# Fitting a nanobody to a DUF2288 protein

The starting design is a nanobody (VHH) of 117 residues, and modelling cannot place it on its target with any certainty. That target is a DUF2288 domain-containing protein from Pseudomonadota, and the sequence here may cover just one domain of it.

Target sequence: MTNPKEILRAKVNLETAQMQWREMQRYFASGAAIFVAPELDLVETAYQMSEDNAPLISQWMAAGQFGKVTDEQAQVWWDADAVLWAVVVSPWVLVQPAGDDN

Starting nanobody: QVQLQESGGGLVEAGGSLRLSCLGSGLLSSFRSVGWFRQAPGKEREFVASIYWSGGSTNYADSVKGRFTISRDNAKNTVYLQMSSLKPEDTAVYYCAGLTYGLEIVWGQGTQVTVSS

Computed backbone of the complex, before any changes:
């Protein structure tokens, strides 16, 4: 049984990985890197974005929880050699700070 | 299209361990990532664990962190799920899944895992 919603969530889970920020510069340079605040569920955020839930996305943006990675943030992550959770929602890549060790 | 075949399922007592294997008809390195999902009766299929083939980055569902380990063996063209400290709630059909670079999912047939109390 393949429910479209289940398939989409499965793709998001399989696309989610920890990646070094220094490996993601082409996404940042093209404006395709999107910040997701640590308090949001990255998989659910990616799902809602892929469903084009504009009202919810707008709420997150207004709260500073979602939006393009800024030059300042990118420099901080570059200098720290940061590792982030990343998931591709083409043509975008959503990135979230790894909150805990492991 | 690469086909996936799971093995290693079976009946095990609570607290026990099992190792599931996922073998491909072609190279698993052709997938961007390979992972495991599970589906209990009456429930939706849920994510368990995944591993990126390049770099080996892993991801786990909260419900299995610390108990399950995903790994790969390139030489054997196999992805494993080592399950420990099994609970009756882990009872499900476990599916191997591969995400292609074209962002399509290839599913295996599933293997039954039953954890008795």
């Amino acid at each position: 049984m393949t429910n479209p919603k289940e398939i989409l969530r499965a793709k998001v889970n399989l696309e989610t990985a920890q990646m070094q920020w220094r490996e993601m510069q082409r996404y940042f340079a093209s404006g395709a890197a999107i910040f997701v605040a640590p308090e949001l569920d990255l998989v659910e955020t990616a799902y809602q974005m892929s469903e084009d839930n504009a009202p919810l996305i707008s709420q997150w943006m207004a709260a500073g929880q979602f939006g393009k990675v800024t030059d300042e943030q990118a420099q901080v992550w570059w200098d720290a050699d940061a590792v982030l959770w990343a998931v591709v929602v083409s043509p975008w890549v959503l990135v979230q700070p790894a909150g805990d060790d492991n | 299209q690469v086909q996936l075949q799971e093995s290693g399922g079976g009946l095990v007592e609570a607290g026990g361990s099992l190792r599931l294997s996922c073998l491909g008809s072609g190279l698993l390195s052709s997938f961007r990532s390979v992972g495991w999902f599970r589906q209990a009766p009456g429930k939706e299929r849920e994510f368990v664990a995944s591993i990126y083939w390049s770099g080996g980055s892993t991801n786990y569902a909260d419900s299995v962190k610390g108990r399950f380990t995903i790994s790969r063996d390139n030489a054997k063209n196999t992805v494993y799920l080592q399950m420990s400290s099994l609970k009756p709630e882990d009872t499900a059909v476990y599916y191997c899944a591969g995400l292609t670079y074209g962002l399509e999912i290839v599913w295996g047939q599933g293997t039954q895992v039953t954890v008795s109390s």

All structures and binding effects described here are computed, and none has been checked by experiment. Residues are numbered sequentially along each chain, not by an antibody numbering scheme. Every edit is made in the binder, and each trial is compared with the baseline, the best design up to that point.

## The CDR2 loop

Problem 1. What happens when the binder changes from N to K at position 59, in CDR2?

Solution. Predicted binding is improved, and K59 enters the baseline. The binder now has a defined placement, in which K59 hydrogen-bonds to target N13 and lies against target T16 and W85. Lysine plausibly suits this spot because its long hydrocarbon stem can cover a tryptophan while its amine reaches a polar partner.

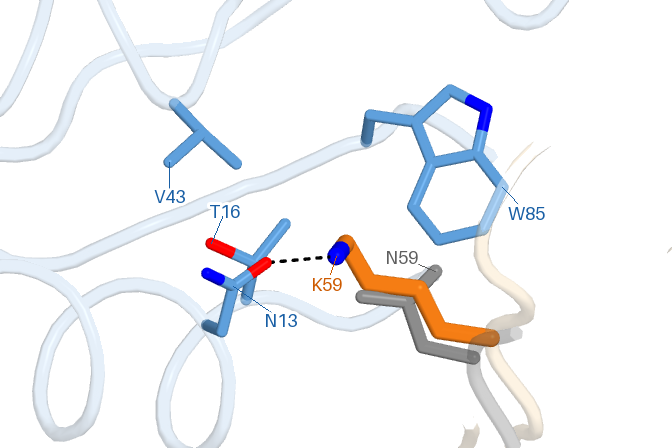
N to K at position 59 is shown with target N13, T16, V43 and W85, with the old side chain in gray, the new one in orange and target residues in blue. The close-ups each come from a single predicted structure, whose polar contacts are dashed; the description keeps to bonds found in a majority of the models.

Problem 2. How does the design respond to S to L at position 57, also in CDR2?

Solution. Predicted affinity falls sharply, so S57 stays. The serine hydrogen-bonds to the backbone of Q18, in a target strand, whereas with leucine the binder can no longer be placed reliably. Leucine is larger and has no hydroxyl, and either difference could matter so near the target's main chain.

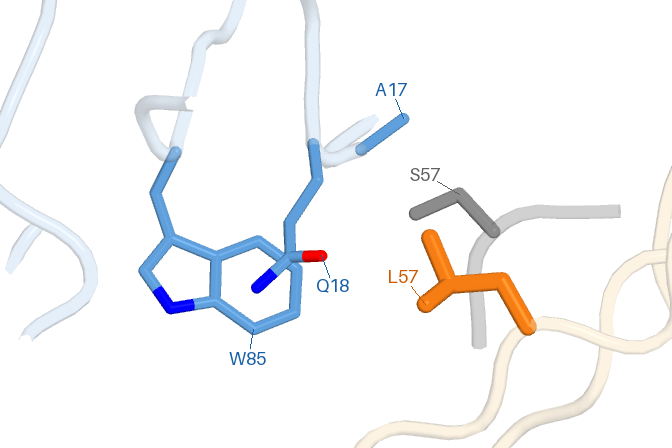
S to L at position 57 is shown with target A17, Q18 and W85.

## CDR1 and CDR3 along the target helix

Problem 3. What follows from combining S to L at position 33, in CDR1, with E to D at position 104, in CDR3?

Solution. The pair comes out far behind in the prediction, and neither edit is kept. In the baseline, S33 hydrogen-bonds to the backbone of target L14, and E104 forms a salt bridge with target K11. The edited binder has no dependable placement. Leucine cannot make the serine's bond, and aspartate has a shorter reach than glutamate, but this trial cannot divide the blame between them.

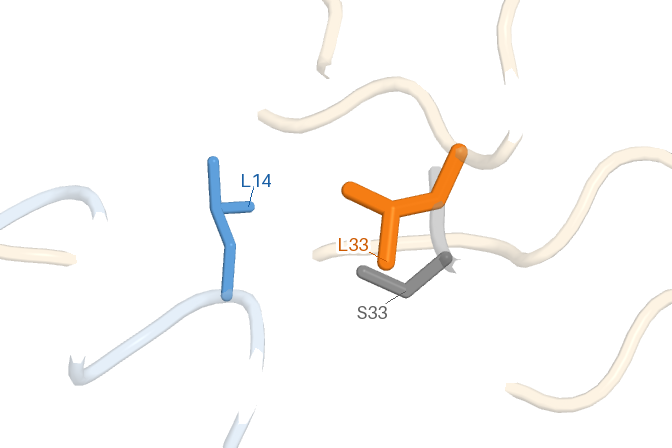
S to L at position 33 is shown with target L14.

Problem 4. What is the effect of L to D at position 103, in CDR3?

Solution. The edit is predicted to boost binding, and D103 is carried forward. Both residues hydrogen-bond to target K11 through their own backbone. The aspartate also brings a negative charge close to target E15, which would ordinarily be unfavorable, so the contacts do not explain the gain.

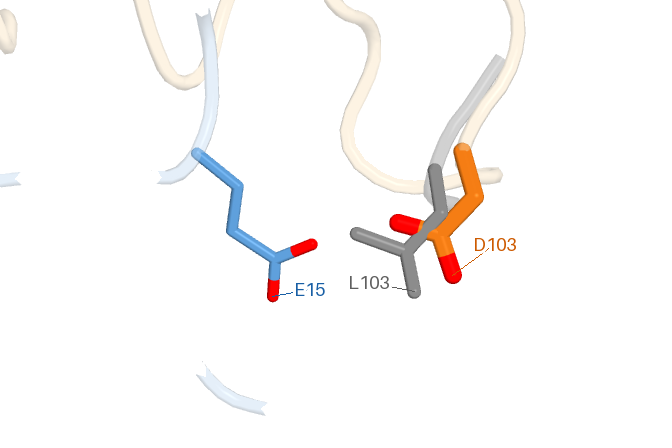
L to D at position 103 is shown with target E15.

Problem 5. Does R to K at position 32, in CDR1, make a difference?

Solution. It does: predicted affinity rises, and K32 joins the baseline. Arginine forms a salt bridge with target E15, and lysine keeps that bridge while also resting against the glutamate. Next door, binder S33 gains close contact with target L14. The slimmer charged tip may let this loop sit more snugly on the helix.

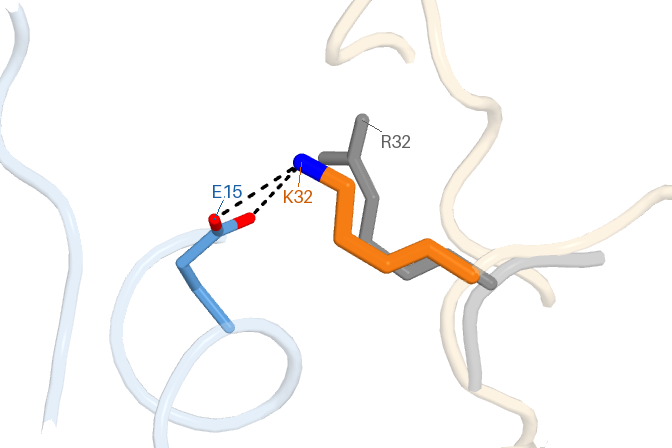
R to K at position 32 is shown with target E15.

## The strand contacts and their surroundings

Problem 6. How does S to E at position 57 fare?

Solution. Predicted binding is greatly reduced, and the edit is dropped. Serine nestles against target A17 and Q18 and bonds to the Q18 backbone, while glutamate only grazes the two residues. Elsewhere, binder Y52 trades target M19 for E15, K59 gains a bond to the target N13 backbone, and S33 loses its close fit with target L14. These shifts suggest that the longer, charged side chain disturbs how the binder is seated.

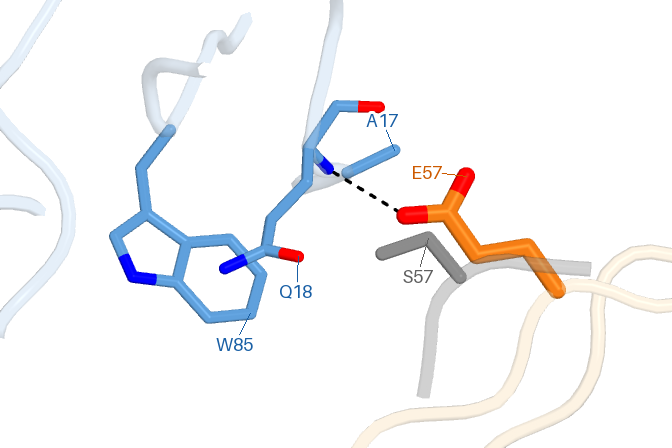
S to E at position 57 is shown with target A17, Q18 and W85.

Problem 7. What does Y to Q at position 52, in CDR2, do?

Solution. Predicted binding is essentially unchanged, and the baseline keeps Y52. The tyrosine lies against target A17 and M19. Glutamine retains A17, gives up M19 and adds a hydrogen bond to the backbone of target L14. The new polar contact appears to offset the lost nonpolar one.

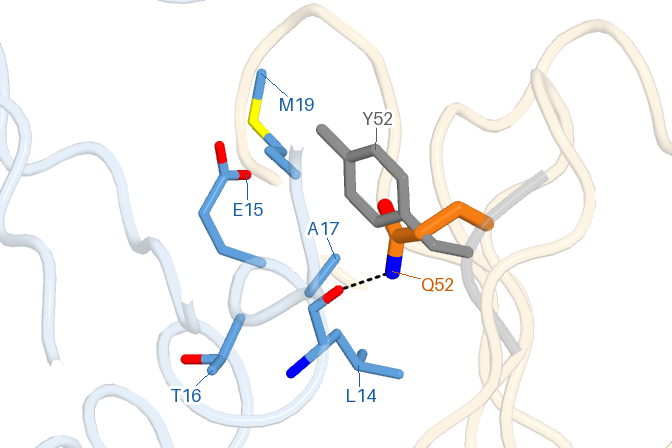
Y to Q at position 52 is shown with target L14, E15, T16, A17 and M19.

Problem 8. What comes of making G to T at position 55, in CDR2, together with I to L at position 105, in CDR3?

Solution. This design is predicted to bind more tightly, and both edits are adopted. G55 has no consistent target contact, and T55 just brushes target Q18. I105 lies against target A10, K11 and L14, whereas L105 meets I7 and K11, nearer the start of the helix. Binder K59 also settles against target N13, and binder L99 against target K11. A better nonpolar fit along the helix is plausible, but neither edit is tested alone, so neither can take the credit.

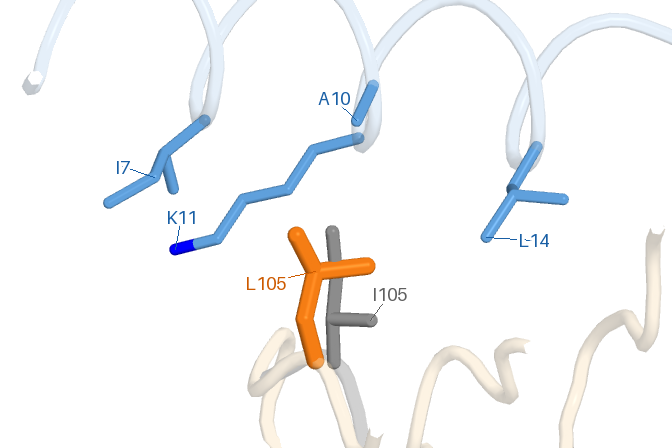
I to L at position 105 is shown with target I7, A10, K11 and L14.

Problem 9. How does S to T at position 57 compare with the baseline?

Solution. It is predicted to bind more weakly, so serine remains. Threonine has a hydroxyl too, yet it loses the bond to the target Q18 backbone and makes only glancing contact with target A17 and Q18. Its extra methyl group probably hinders the close approach that serine achieves.

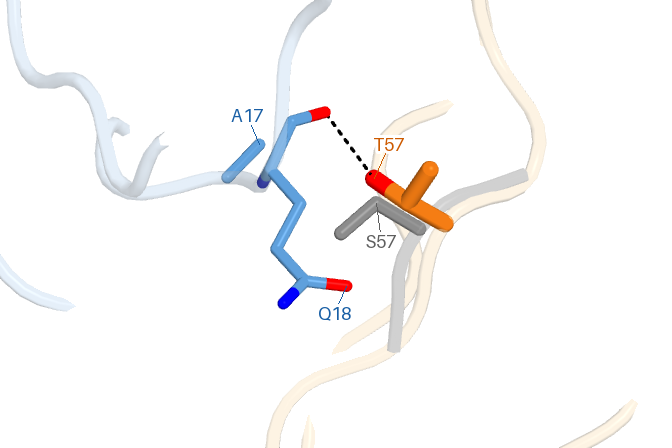
S to T at position 57 is shown with target A17 and Q18.

## Around target K11, N13 and E15

Problem 10. What is the result of L to Q at position 99, in CDR3?

Solution. Predicted affinity falls, and L99 is retained. Both side chains lie against target K11, L14 and E15, and glutamine even adds a hydrogen bond to E15. A likely reading is that this patch, formed by a leucine and the stems of two charged residues, favors a nonpolar partner. One bond may not repay the cost of taking an amide out of water.

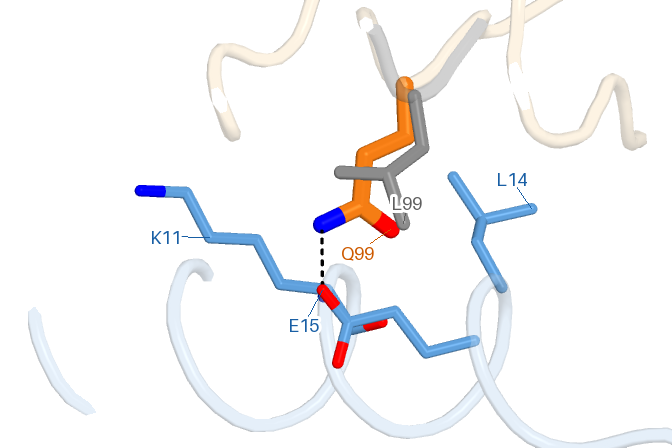
L to Q at position 99 is shown with target K11, L14 and E15.

Problem 11. And what about L to Y at position 99?

Solution. The prediction comes out about level, and the baseline keeps leucine. Tyrosine covers the same target K11, L14 and E15, though binder K32 no longer rests against E15. The site seems to have room for a ring, and its largely nonpolar surface may be why tyrosine does better than glutamine.

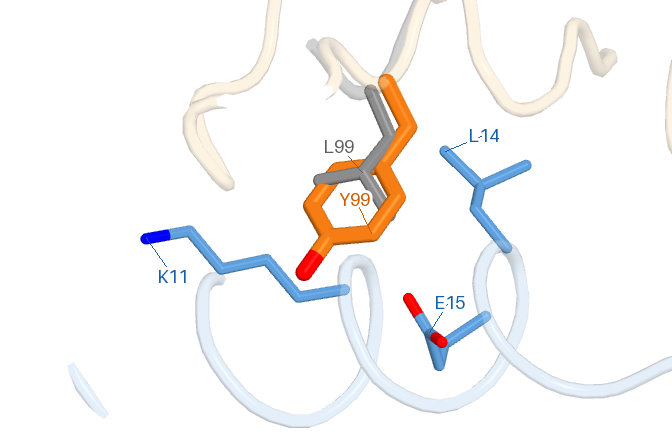
L to Y at position 99 is shown with target K11, L14 and E15.

Problem 12. What happens with K to N at position 59, which restores the starting residue?

Solution. The reversal is predicted to diminish binding greatly, so K59 stays. The lysine now hydrogen-bonds to both the side chain and the backbone of target N13, and lies against target N13, T16 and W85. Asparagine keeps only the W85 contact, apparently being too short to span the site. This agrees with trial 1.

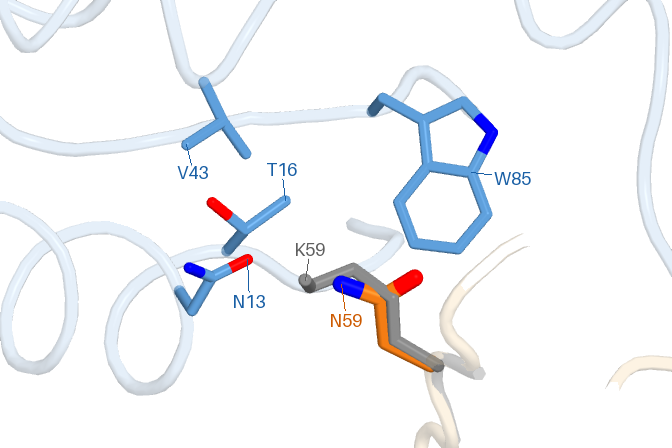
K to N at position 59 is shown with target N13, T16, V43 and W85.

Problem 13. Does T to I at position 58, in CDR2, alter the picture?

Solution. Predicted binding is about the same, and T58 is left in place. Either residue makes only marginal contact with target W85. Although it lies between two sensitive positions, this side chain seems too peripheral for the swap of a hydroxyl for hydrocarbon to matter.

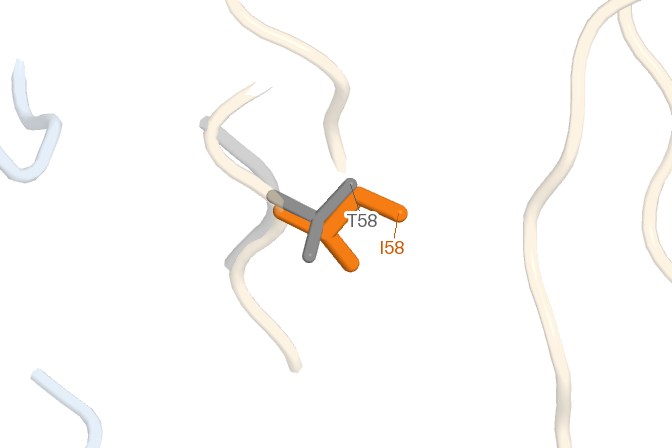
T to I at position 58 is shown, with no target residue near enough to be drawn.

Problem 14. How does the design fare with D to L at position 103, the residue it began with?

Solution. It comes out well behind in the prediction, and D103 is kept. The backbone bond to target K11 persists and the like-charge pairing with target E15 disappears, while distant binder S57 loses its close fit against target Q18. Aspartate is thus favored in both directions of the swap. It might influence the shape of CDR3, but its own contacts offer no explanation.

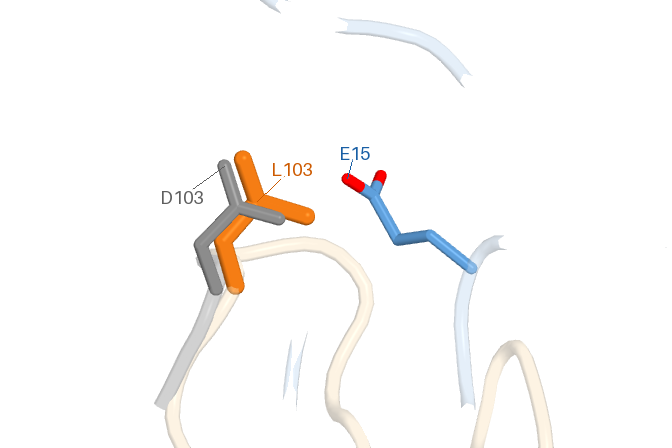
D to L at position 103 is shown with target E15.

## Target L14 and the adjoining strand

Problem 15. What is the effect of S to A at position 33?

Solution. Predicted binding is reduced, and S33 remains. Alanine still sits against target L14 but cannot hydrogen-bond to its backbone. Since the edit removes only a hydroxyl, that bond is the likely source of serine's advantage. The leucine of trial 3 lacks the hydroxyl as well.

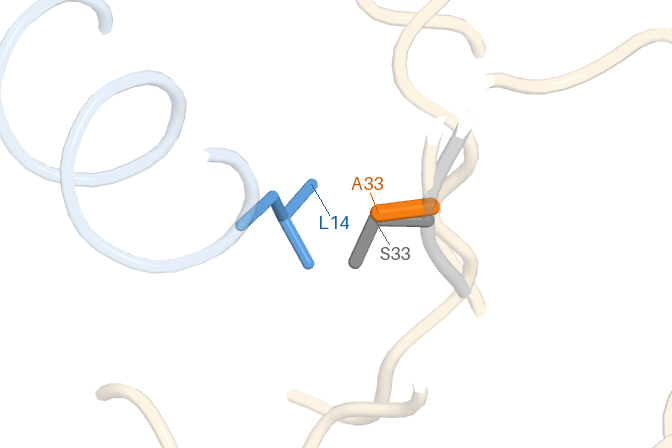
S to A at position 33 is shown with target L14.

Problem 16. What follows from G to A at position 35, in CDR1?

Solution. Predicted affinity drops steeply, so glycine is retained. G35 scarcely meets target L14, whereas alanine presses against it, and binder K59 loses its close fit with target N13. The glycine may leave the space that L14 needs, so that even one methyl group nudges the helix away.

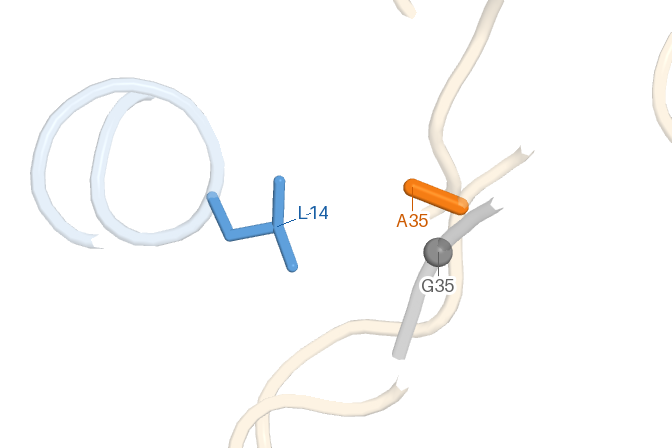
G to A at position 35 is shown with target L14.

Problem 17. How does S to N at position 57 turn out?

Solution. The design is predicted to bind much more weakly, and the edit is discarded. Asparagine preserves the hydrogen bond to the target Q18 backbone but loses the snug contact with target A17 and Q18, while binder Y52 parts from target M19. The bond alone is evidently insufficient. Every replacement tried here is larger than serine, which points to size as the shared difficulty.

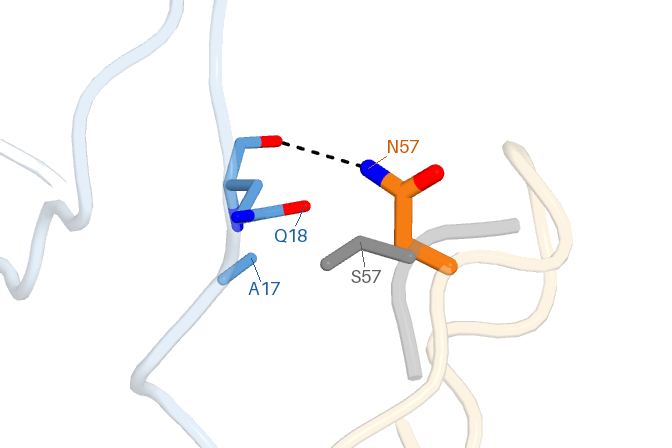
S to N at position 57 is shown with target A17 and Q18.

Problem 18. What does S to Y at position 50, in CDR2, do?

Solution. It is predicted to diminish binding severely, and S50 stays. Serine only skims target N13 and L14, and with tyrosine the model finds no trustworthy placement for the binder. Light contact need not mean spare room, and the ring probably intrudes where the target has to sit.

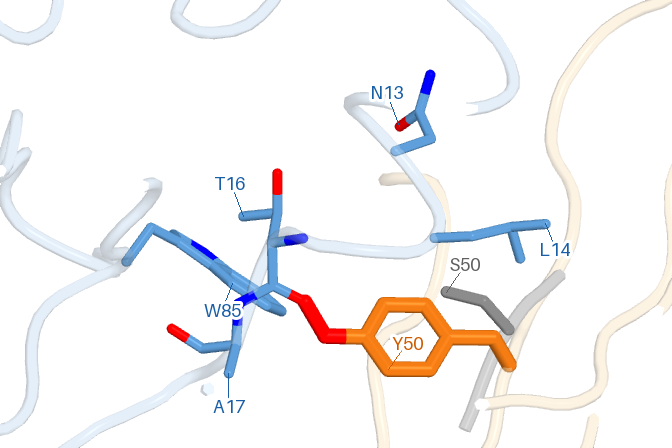
S to Y at position 50 is shown with target N13, L14, T16, A17 and W85.

## The resulting interface

The best design overall is the baseline established in trial 8. It carries R to K at position 32, G to T at position 55, N to K at position 59, L to D at position 103 and I to L at position 105. It comes out far ahead of the start in the prediction, and its interface is modelled with confidence.

Final nanobody: QVQLQESGGGLVEAGGSLRLSCLGSGLLSSFKSVGWFRQAPGKEREFVASIYWSTGSTKYADSVKGRFTISRDNAKNTVYLQMSSLKPEDTAVYYCAGLTYGDELVWGQGTQVTVSS

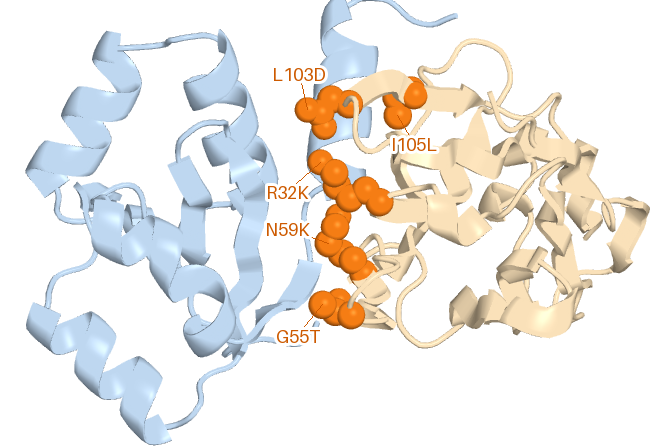
The whole final complex is shown with the target in pale blue, the binder in pale orange and the side chains that differ from the start as orange spheres.

## What this target wants from a binder

The predictions favor a binder that covers the target helix from E6 to E15 and continues onto the strand at A17 to M19 and to W85. Along the helix, they favor largely nonpolar cover, with L or Y at binder position 99 against target K11, L14 and E15. In the final model, binder L105 meets target I7 and K11. The framework also takes part, though it is never edited: F37 meets target A10 and L14, F47 meets N13, W107 meets M1 and A10, and E44 lies against E6 despite their like charges.

The favored polar contacts are specific. Binder K59 reaches target N13 across T16 and W85, K32 pairs with target E15, and the small hydroxyl-bearing S33 and S57 bond to the backbones of target L14 and Q18. D is preferred to L at position 103, for reasons the contacts leave open. Position 52 accepts Y or Q, and position 58 accepts T or I.

The predictions argue against added bulk at binder positions 35, 50 and 57, a shorter N at 59, a polar Q at 99, and loss of the hydroxyl at 33. On this surface they favor a close fit over an extra contact that disturbs it.